# Reading a nanobody interface, mutation by mutation

Target, a DUF695 domain-containing protein from Leptonema illini (possibly one domain of it): MGNDLSQIHITESWKVLNLQTGTTNAIVRINEGLSSIKGHPSLSNRIGIAMPLPPEISMDDLNSIEDFLFDSSEASNNRFIIAVIITAPEFREFVLYLNDPSDAIKVIENMKRKYPKWQFQYYVKSDPNWEGYSEFLR

Starting nanobody, numbered sequentially along the chain: QVQLQESGGGLVQAGGSLRLSCVASGRISDSDYMVWFRQAPGKERKFVAAINIALIIYAESVKGRFTISRDNAKNTVHLQMNSLKPEDTAVYYCHSENFARGREYWGKGTQVTVSS

Co-folded model of the target and the binder:
């Protein structure tokens, strides 16, 4: 039961938040449609995938990377789900939820091979209550 | 409420090293962004380095010379500055940022002076 992700229905409802902290501006995209499955026992791990945004990176580069991640999620039958995308002046971070972190790590390795010009870092954290998603809900 | 206090600044000759520390007096989550900025006299405040749980970013001008690190047990962020140059002379500010809560905190700064 807890590991069967084939029964999960993903509703796409992306909201854009323009968050300012005085001297810094970030654009946060959050799929509010995931609120119906947040905390699912088979989606208890969070991975943040982050990339620095050097001056030469183009919007086409960023769109391609993002499409790669969403296409990979779809090809995996939602074995990992992209929940939040944070874009700050110096970096972009994708926040994913999944059961087995190795599924996203394989995708990150493929992403590094496809985009060798850009840098990608990641972390893995247990987050059964989806705190990394819920903190952005308004 | 978070309060930030920098230390470790001082006068050093070019080519020398300094280690800055920033101690936070309140809760800093793993996902908060801790940032070093610097401001030279008469210049705009500029980004130096940032760290969160695993993400580390450097300004191009300090890559390979500066290392940012975080000690969660001591609630402290460090900036190891090696191979210092006179153009690194500035007041260095510790900054914490939580985009989800729309909050930021600044330290009062610590002076770094690099003599030729």
């Amino acid at each position: 039961m807890g590991n069967d992700l084939s029964q999960i229905h993903i509703t796409e409802s992306w909201k854009v938040l323009n968050l300012q902290t005085g001297t810094t501006n970030a654009i946060v995209r959050i799929n509010e449609g995931l609120s119906s499955i947040k905390g699912h026992p088979s989606l208890s791990n969070r991975i943040g995938i982050a990339m620095p945004l050097p001056p030469e990176i183009s919007m086409d580069d960023l769109n391609s990377i993002e499409d790669f991640l969403f296409d990979s999620s779809e090809a995996s039958n939602n074995r990992f789900i992209i929940a939040v995308i944070i874009t700050a002046p110096e970096f972009r971070e994708f926040v994913l939820y999944l059961n087995d972190p190795s599924d996203a790590i394989k995708v990150i390795e493929n992403m590094k091979r496809k985009y060798p010009k850009w840098q990608f870092q990641y972390y893995v954290k247990s987050d059964p209550n989806w705190e990394g998603y819920s903190e952005f809900l308004r | 409420q978070v309060q930030l206090q920098e230390s470790g600044g001082g006068l050093v000759q070019a080519g020398g090293s300094l280690r800055l520390s920033c101690v936070a007096s309140g809760r800093i989550s793993d996902s908060d962004y801790m940032v070093w900025f610097r401001q030279a006299p008469g210049k705009e405040r500029k980004f130096v380095a940032a760290i969160n749980i695993a993400l580390i970013i450097y300004a191009e001008s300090v890559k390979g010379r500066f290392t940012i690190s975080r000690d969660n047990a001591k609630n402290t962020v460090h900036l190891q500055m090696n191979s210092l140059k006179p153009e690194d002379t500035a007041v260095y500010y510790c900054h914490s940022e939580n985009f989800a809560r729309g909050r930021e905190y600044w330290g009062k700064g610590t002076q770094v002076t690099v003599s030729s």

The site spans target strands carrying Ala50, Glu93 and Tyr123, loops around Thr21 and Glu90, and helical Glu135 and Phe136. All structures and outcomes here are computed, not measured. Each candidate mutates the reference, the best nanobody so far, which stays unchanged unless stated.

## 1. Tyr33Phe

What does removing this CDR1 hydroxyl do?

Prediction: The modelled interface deteriorates. Tyr33 packs against target Phe91 and hydrogen-bonds to Glu93. Phenylalanine cannot make that bond, a possible cause, though no reliable pose emerges.

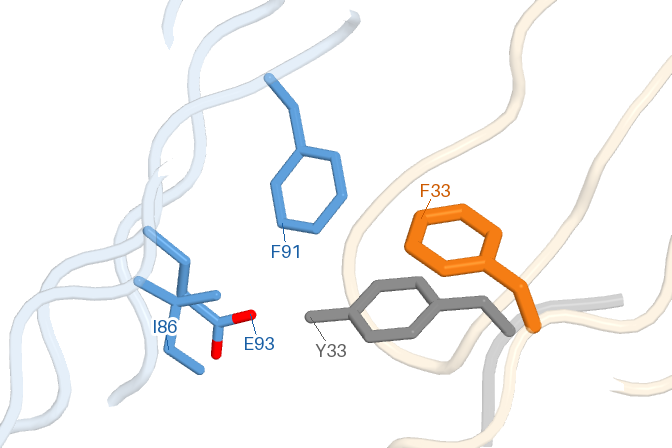
Tyr33Phe near target Ile86, Phe91 and Glu93, with the old side chain gray, the new orange and target residues blue. Throughout, dashed lines are the polar contacts of just the one model drawn; the text counts only contacts that most of the models share.

## 2. Asp30Glu, Ile57Val, Phe99Ile

How do changes in all three CDRs fare?

Prediction: They are predicted to diminish binding. In the reference, Asp30 pairs with target Lys125, Ile57 meets Glu90 and Phe91, and Phe99 lies against Thr21, Thr24, Ala26 and Ala88. Smaller hydrophobes may leave gaps, but the candidate's placement is uncertain.

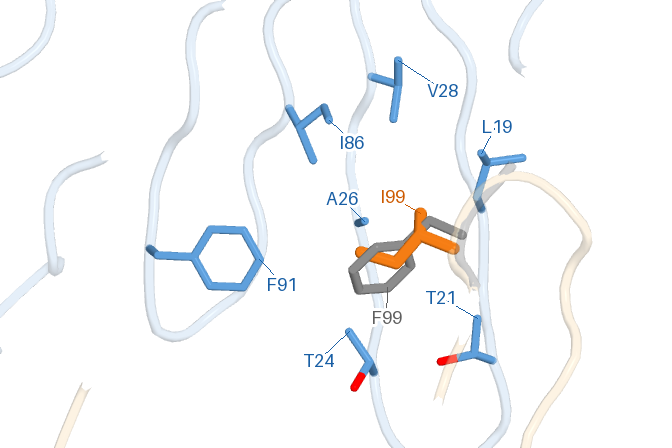
Phe99Ile with target Leu19, Ala26, Ile86 and Phe91.

## 3. Gly102Ala

Does a methyl group here in CDR3 matter?

Prediction: The mutation is predicted to be neutral. Like glycine, alanine only grazes target Gln20 and Thr21.

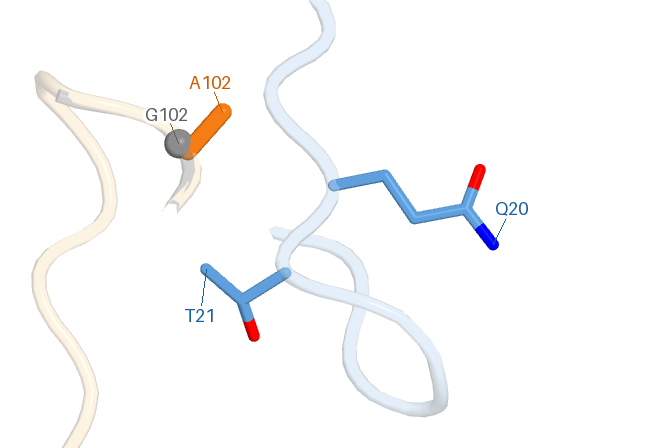
Gly102Ala beside target Gln20 and Thr21.

## 4. Ile53Thr, Ala100Pro, Glu104Arg

What follows from adding a hydroxyl, a proline and a charge reversal?

Prediction: Modelled binding weakens. Ile53 originally rests on target Tyr123, Ala100 on Glu135 and Phe136, and Glu104 on Thr21 and Gly22. Proline could disturb Ala100's backbone hydrogen bond to target Arg138, but no dependable pose is available to check.

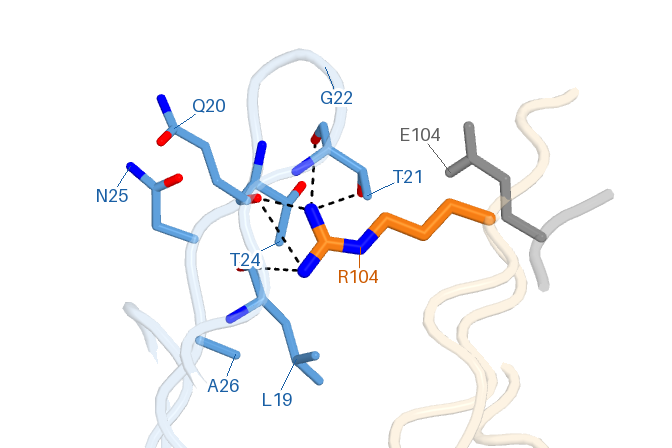
Glu104Arg near target Thr21, Gly22 and Thr24.

## 5. Gly102Thr

What about a branched side chain at 102?

Prediction: The modelled interface holds about level. Threonine reaches target Leu19, while binder Tyr33 loses its hydrogen bond to Glu93. The effects may offset each other.

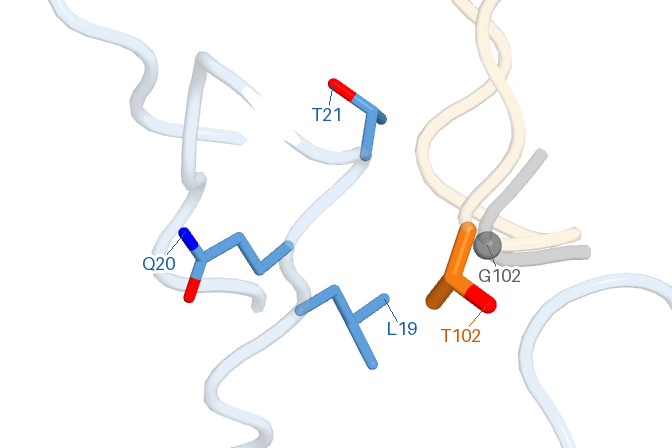
Gly102Thr with target Leu19, Gln20 and Thr21.

## 6. Asp30Glu, Asn98Ser, Phe99Tyr

How does a longer acid combine with two CDR3 hydroxyls?

Prediction: Computed binding is little changed. Glu30 pairs with target Arg46 as well as Lys125. Ser98 gives up asparagine's faint contacts, and Tyr99 keeps target Ala26 while shifting toward Leu19, Val28, Ile86 and Phe136. Binder Ala100 loses its backbone bond to Arg138, so contacts are redistributed without net benefit.

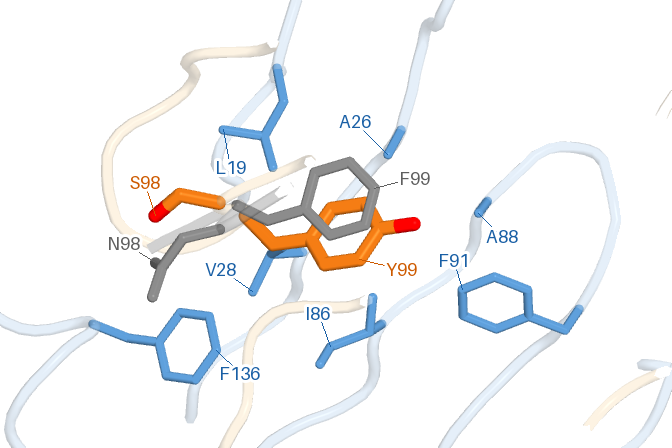
Phe99Tyr and Asn98Ser with target Leu19, Val28, Ile86 and Phe136.

## 7. Asp30Glu, Leu55Ala, Phe99Asn

And if that acid accompanies smaller residues at 55 and 99?

Prediction: The set is predicted to be deleterious, and its pose is unresolved. Leu55 in CDR2 covers target Ala50 and Phe91, and Phe99 covers Ala26 and Ala88. Losing this nonpolar packing is a plausible cause, though no mutation is isolated.

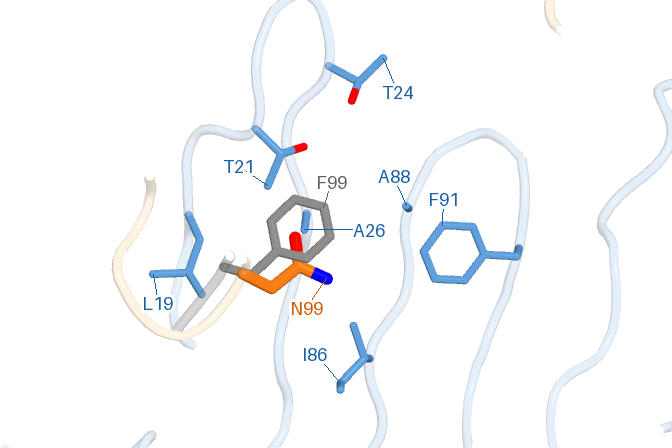
Phe99Asn among target Thr21, Thr24, Ala26 and Ala88.

## 8. Tyr33Trp

How does a larger ring at 33 fare?

Prediction: The modelled interface improves, and this becomes the reference. Tryptophan retains the packing on target Phe91 and the hydrogen bond to Glu93, offering a broader ring with an NH donor. Binder Leu55 gains target Glu93, and Phe99 trades Thr21 and Thr24 for Ile86 and Phe91, suggesting a snugger nonpolar fit.

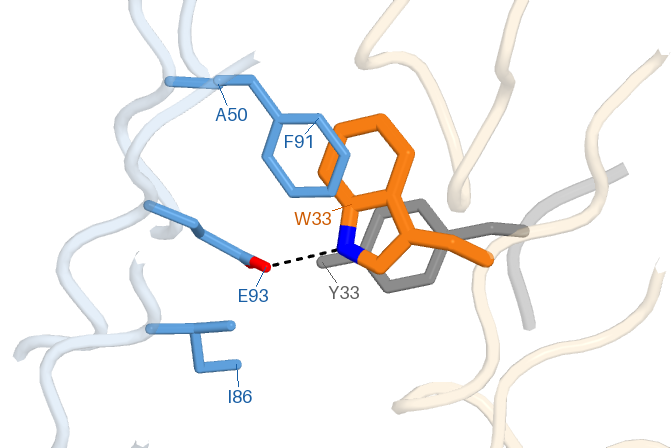
Tyr33Trp with target Ala50, Ile86, Phe91 and Glu93.

## 9. Leu55Ile

Does moving the side chain's branch point matter?

Prediction: The swap is predicted to diminish binding. Isoleucine keeps leucine's current contacts with target Ala50, Gln121, Tyr122 and Tyr123 but loses Glu93. That loss may matter in this setting, even though binder Trp33 gains Ala50.

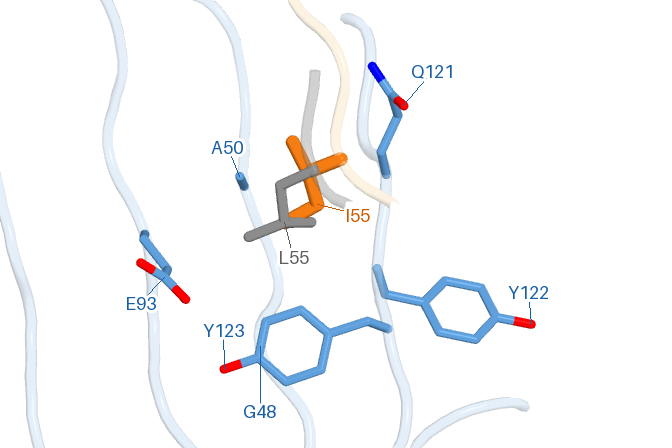
Leu55Ile with target Ala50, Glu93 and Tyr123.

## 10. Asp30Glu

What does this CDR1 mutation do alone?

Prediction: It is predicted to be deleterious. In this reference, Asp30 forms salt bridges with target Arg46 and Lys125, whereas Glu30 keeps only Lys125. Glutamate reaches both in candidate 6, so its fit probably depends on its surroundings.

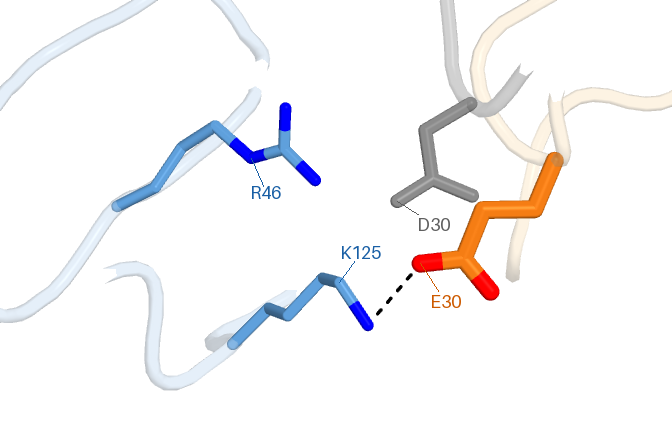
Asp30Glu beside target Arg46 and Lys125.

## 11. Leu55Gly

What happens without a side chain at 55?

Prediction: The modelled interface deteriorates sharply, leaving no trustworthy pose. Glycine cannot replace leucine's packing across target Ala50, Glu93 and Gln121 to Tyr123, and may also loosen CDR2.

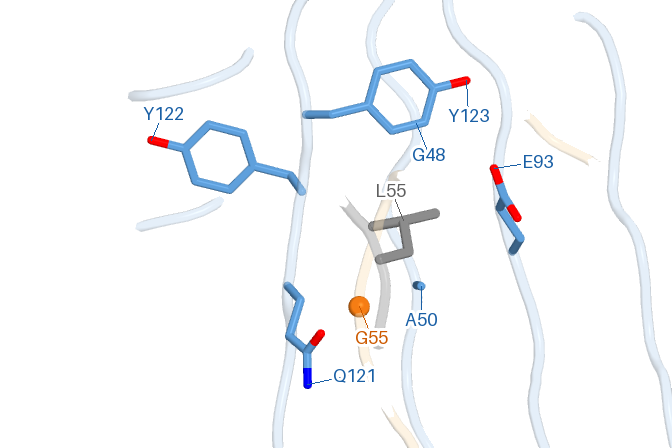
Leu55Gly with target Ala50, Glu93 and Tyr123.

## 12. Ile57Met

How does an unbranched hydrophobe fare in CDR2?

Prediction: Expected binding falls. Ile57 now sits against target Pro52 and Phe91, whereas methionine meets Glu90 instead, apparently leaving that nonpolar patch. Hydrogen bonds from binder Trp33 to target Glu93 and binder Glu104 to target Gly22 also disappear.

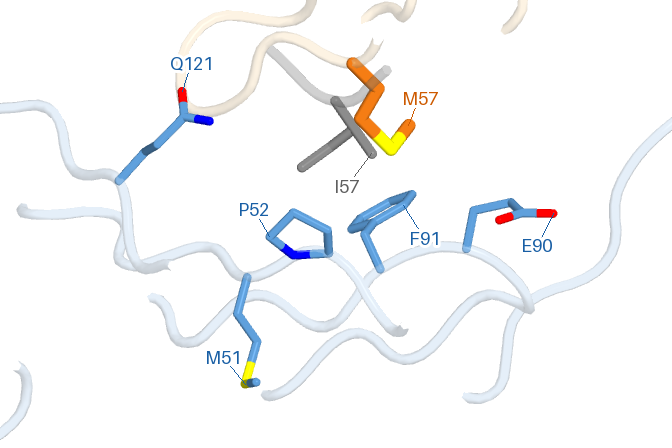
Ile57Met near target Pro52, Glu90 and Phe91.

## 13. Asp30Asn, Ala54Val, Ile57Arg

What if one charge goes, another arrives and 54 grows?

Prediction: The combination is predicted to be strongly deleterious, with no credible pose. Asparagine cannot reproduce Asp30's salt bridges, and arginine puts charge where Ile57 meets target Pro52 and Phe91. Valine enlarges a residue that only brushes target Gln121 and Tyr123. Any could contribute.

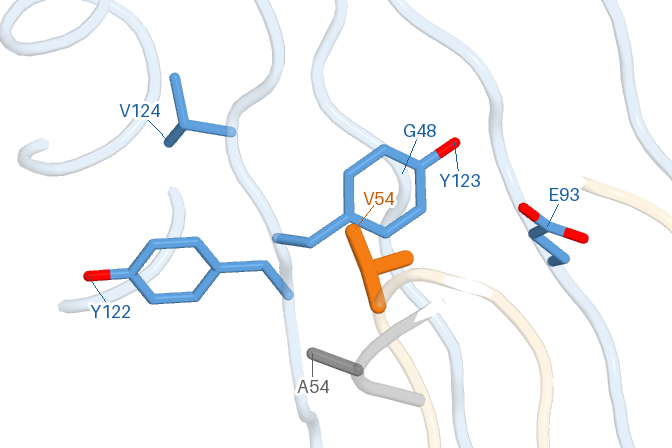
Ala54Val laid onto the reference's pose, near target Gly48, Glu93 and Tyr123.

## 14. Asn52Lys, Leu55Ile, Ile57Leu

How do these CDR2 mutations behave together?

Prediction: They are predicted to boost binding greatly, and all enter the reference. Where Asn52 hardly reaches target Glu93, lysine forms a salt bridge. Leu57 keeps target Pro52 and Phe91 and adds Ala50, Met51 and Gln121. The binder's backbone hydrogen bond from Ile56 to target Gln121 gives way to one from Tyr58 to Gln119.

Ile55 again lacks the Glu93 contact. Given candidate 9, its partners probably supply the gain or change what fits at 55, but their shares cannot be separated.

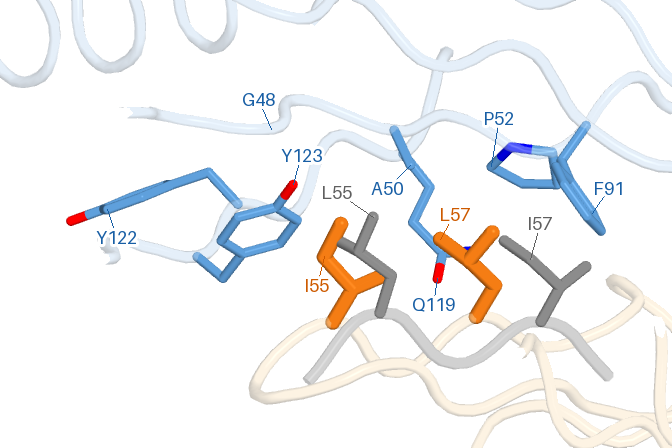
Leu55Ile and Ile57Leu with target Ala50, Pro52, Phe91 and Tyr123.

## 15. Ser31Asp, Ile53Arg, Gly102Ile

What comes of adding an acid, a base and a hydrophobe?

Prediction: The modelled interface improves, and the reference takes all three. Asp31 pairs with target Arg46, where serine has no stable contact, and Ile102 reaches Leu19. Arg53 retains isoleucine's packing on target Tyr123 and adds Lys125. However, it brings like charge near Arg46 and Lys125, and binder Asp30 loses its Lys125 bridge, so not every mutation necessarily helps.

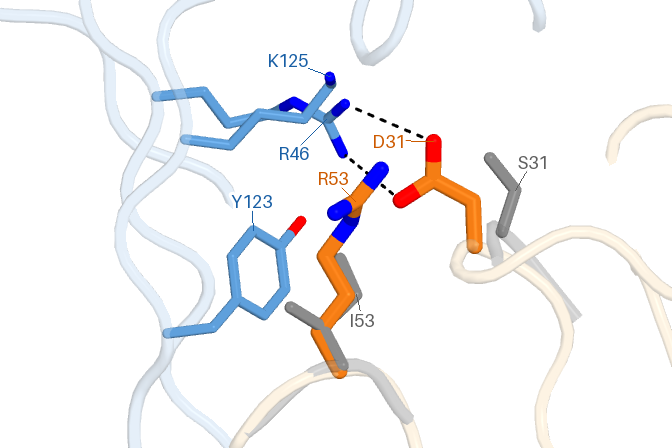
Ile53Arg and Ser31Asp with target Arg46, Tyr123 and Lys125.

## 16. Ile55Val, Ile56Tyr, Arg103Ser

What is the effect of resizing these loop residues?

Prediction: Together they are predicted to be neutral. Valine preserves Ile55's target partners. Position 56 stays marginal near target Gln121, as does 103 near Thr21. Binder Ile102 loses target Leu19, while Trp33 and Phe99 gain packing on Glu93 and Phe91, respectively.

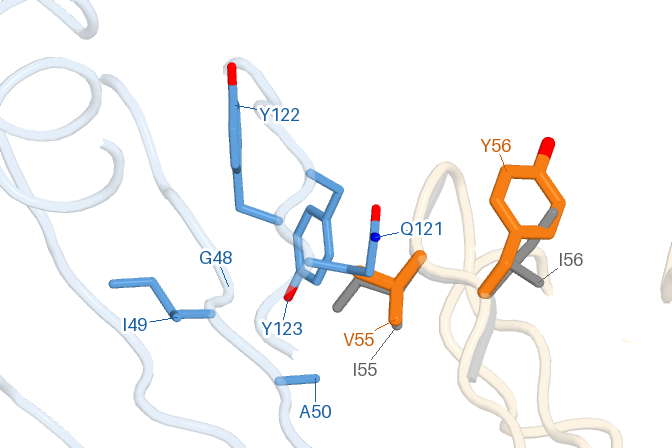
Ile55Val and Ile56Tyr with target Ala50, Gln121 and Tyr123.

## 17. Ile56Lys

Does a charge at this CDR2 position matter?

Prediction: It is predicted to be beneficial and joins the reference. Isoleucine only skims target Gln121, and lysine only skims Gln119 and Gln121, so the contacts do not explain the gain.

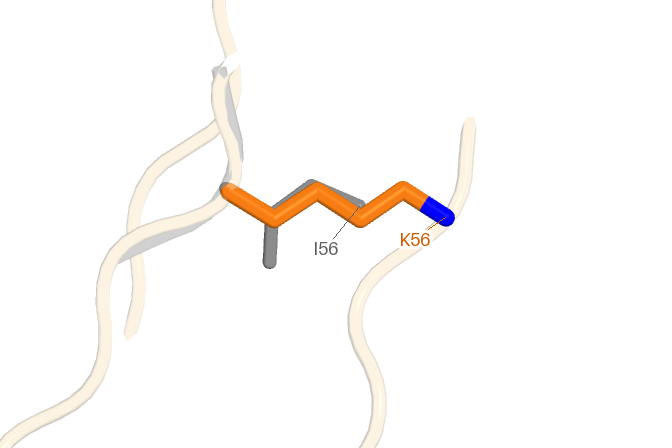
Ile56Lys, with no target residue close enough to be drawn.

## What this target wants

Candidate 17 is the best overall, with a confidently modelled interface and predicted binding far better than the start. It carries Ser31Asp, Tyr33Trp, Asn52Lys, Ile53Arg, Leu55Ile, Ile56Lys, Ile57Leu and Gly102Ile.

Final sequence: QVQLQESGGGLVQAGGSLRLSCVASGRISDDDWMVWFRQAPGKERKFVAAIKRAIKLYAESVKGRFTISRDNAKNTVHLQMNSLKPEDTAVYYCHSENFARIREYWGKGTQVTVSS

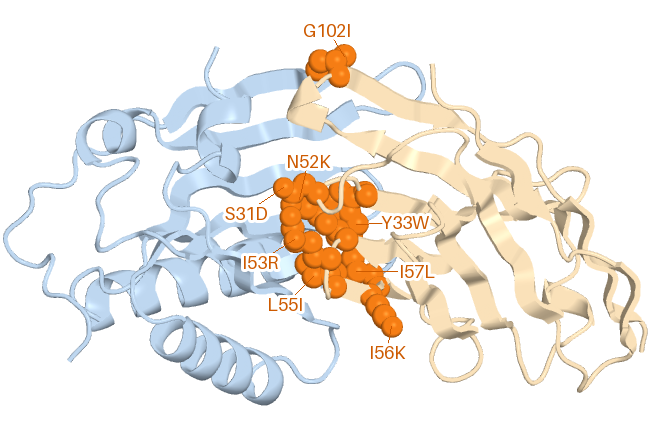
The final complex, target pale blue and binder pale orange, with side chains that differ from the start as orange spheres.

The predictions favor a nonpolar center: tryptophan at binder 33, packing on target Phe91 and hydrogen-bonding to Glu93, with branched hydrophobes at 55 and 57 covering Ala50, Pro52 and Tyr123. An aromatic at binder 99 appears to suit the patch around target Ala26.

Around this center they favor binder Lys52 opposite target Glu93 and a CDR1 acid opposite Arg46, although Lys52 and Asp31 appear only in combinations. Lysine is favored at binder 56, while 102 tolerates several side chains.

The predictions argue against phenylalanine at 33, glycine at 55, methionine at 57 and, as lone mutations, Asp30Glu and Leu55Ile. Combined mutations also suggest avoiding charge at 57 and loss of the ring at 99.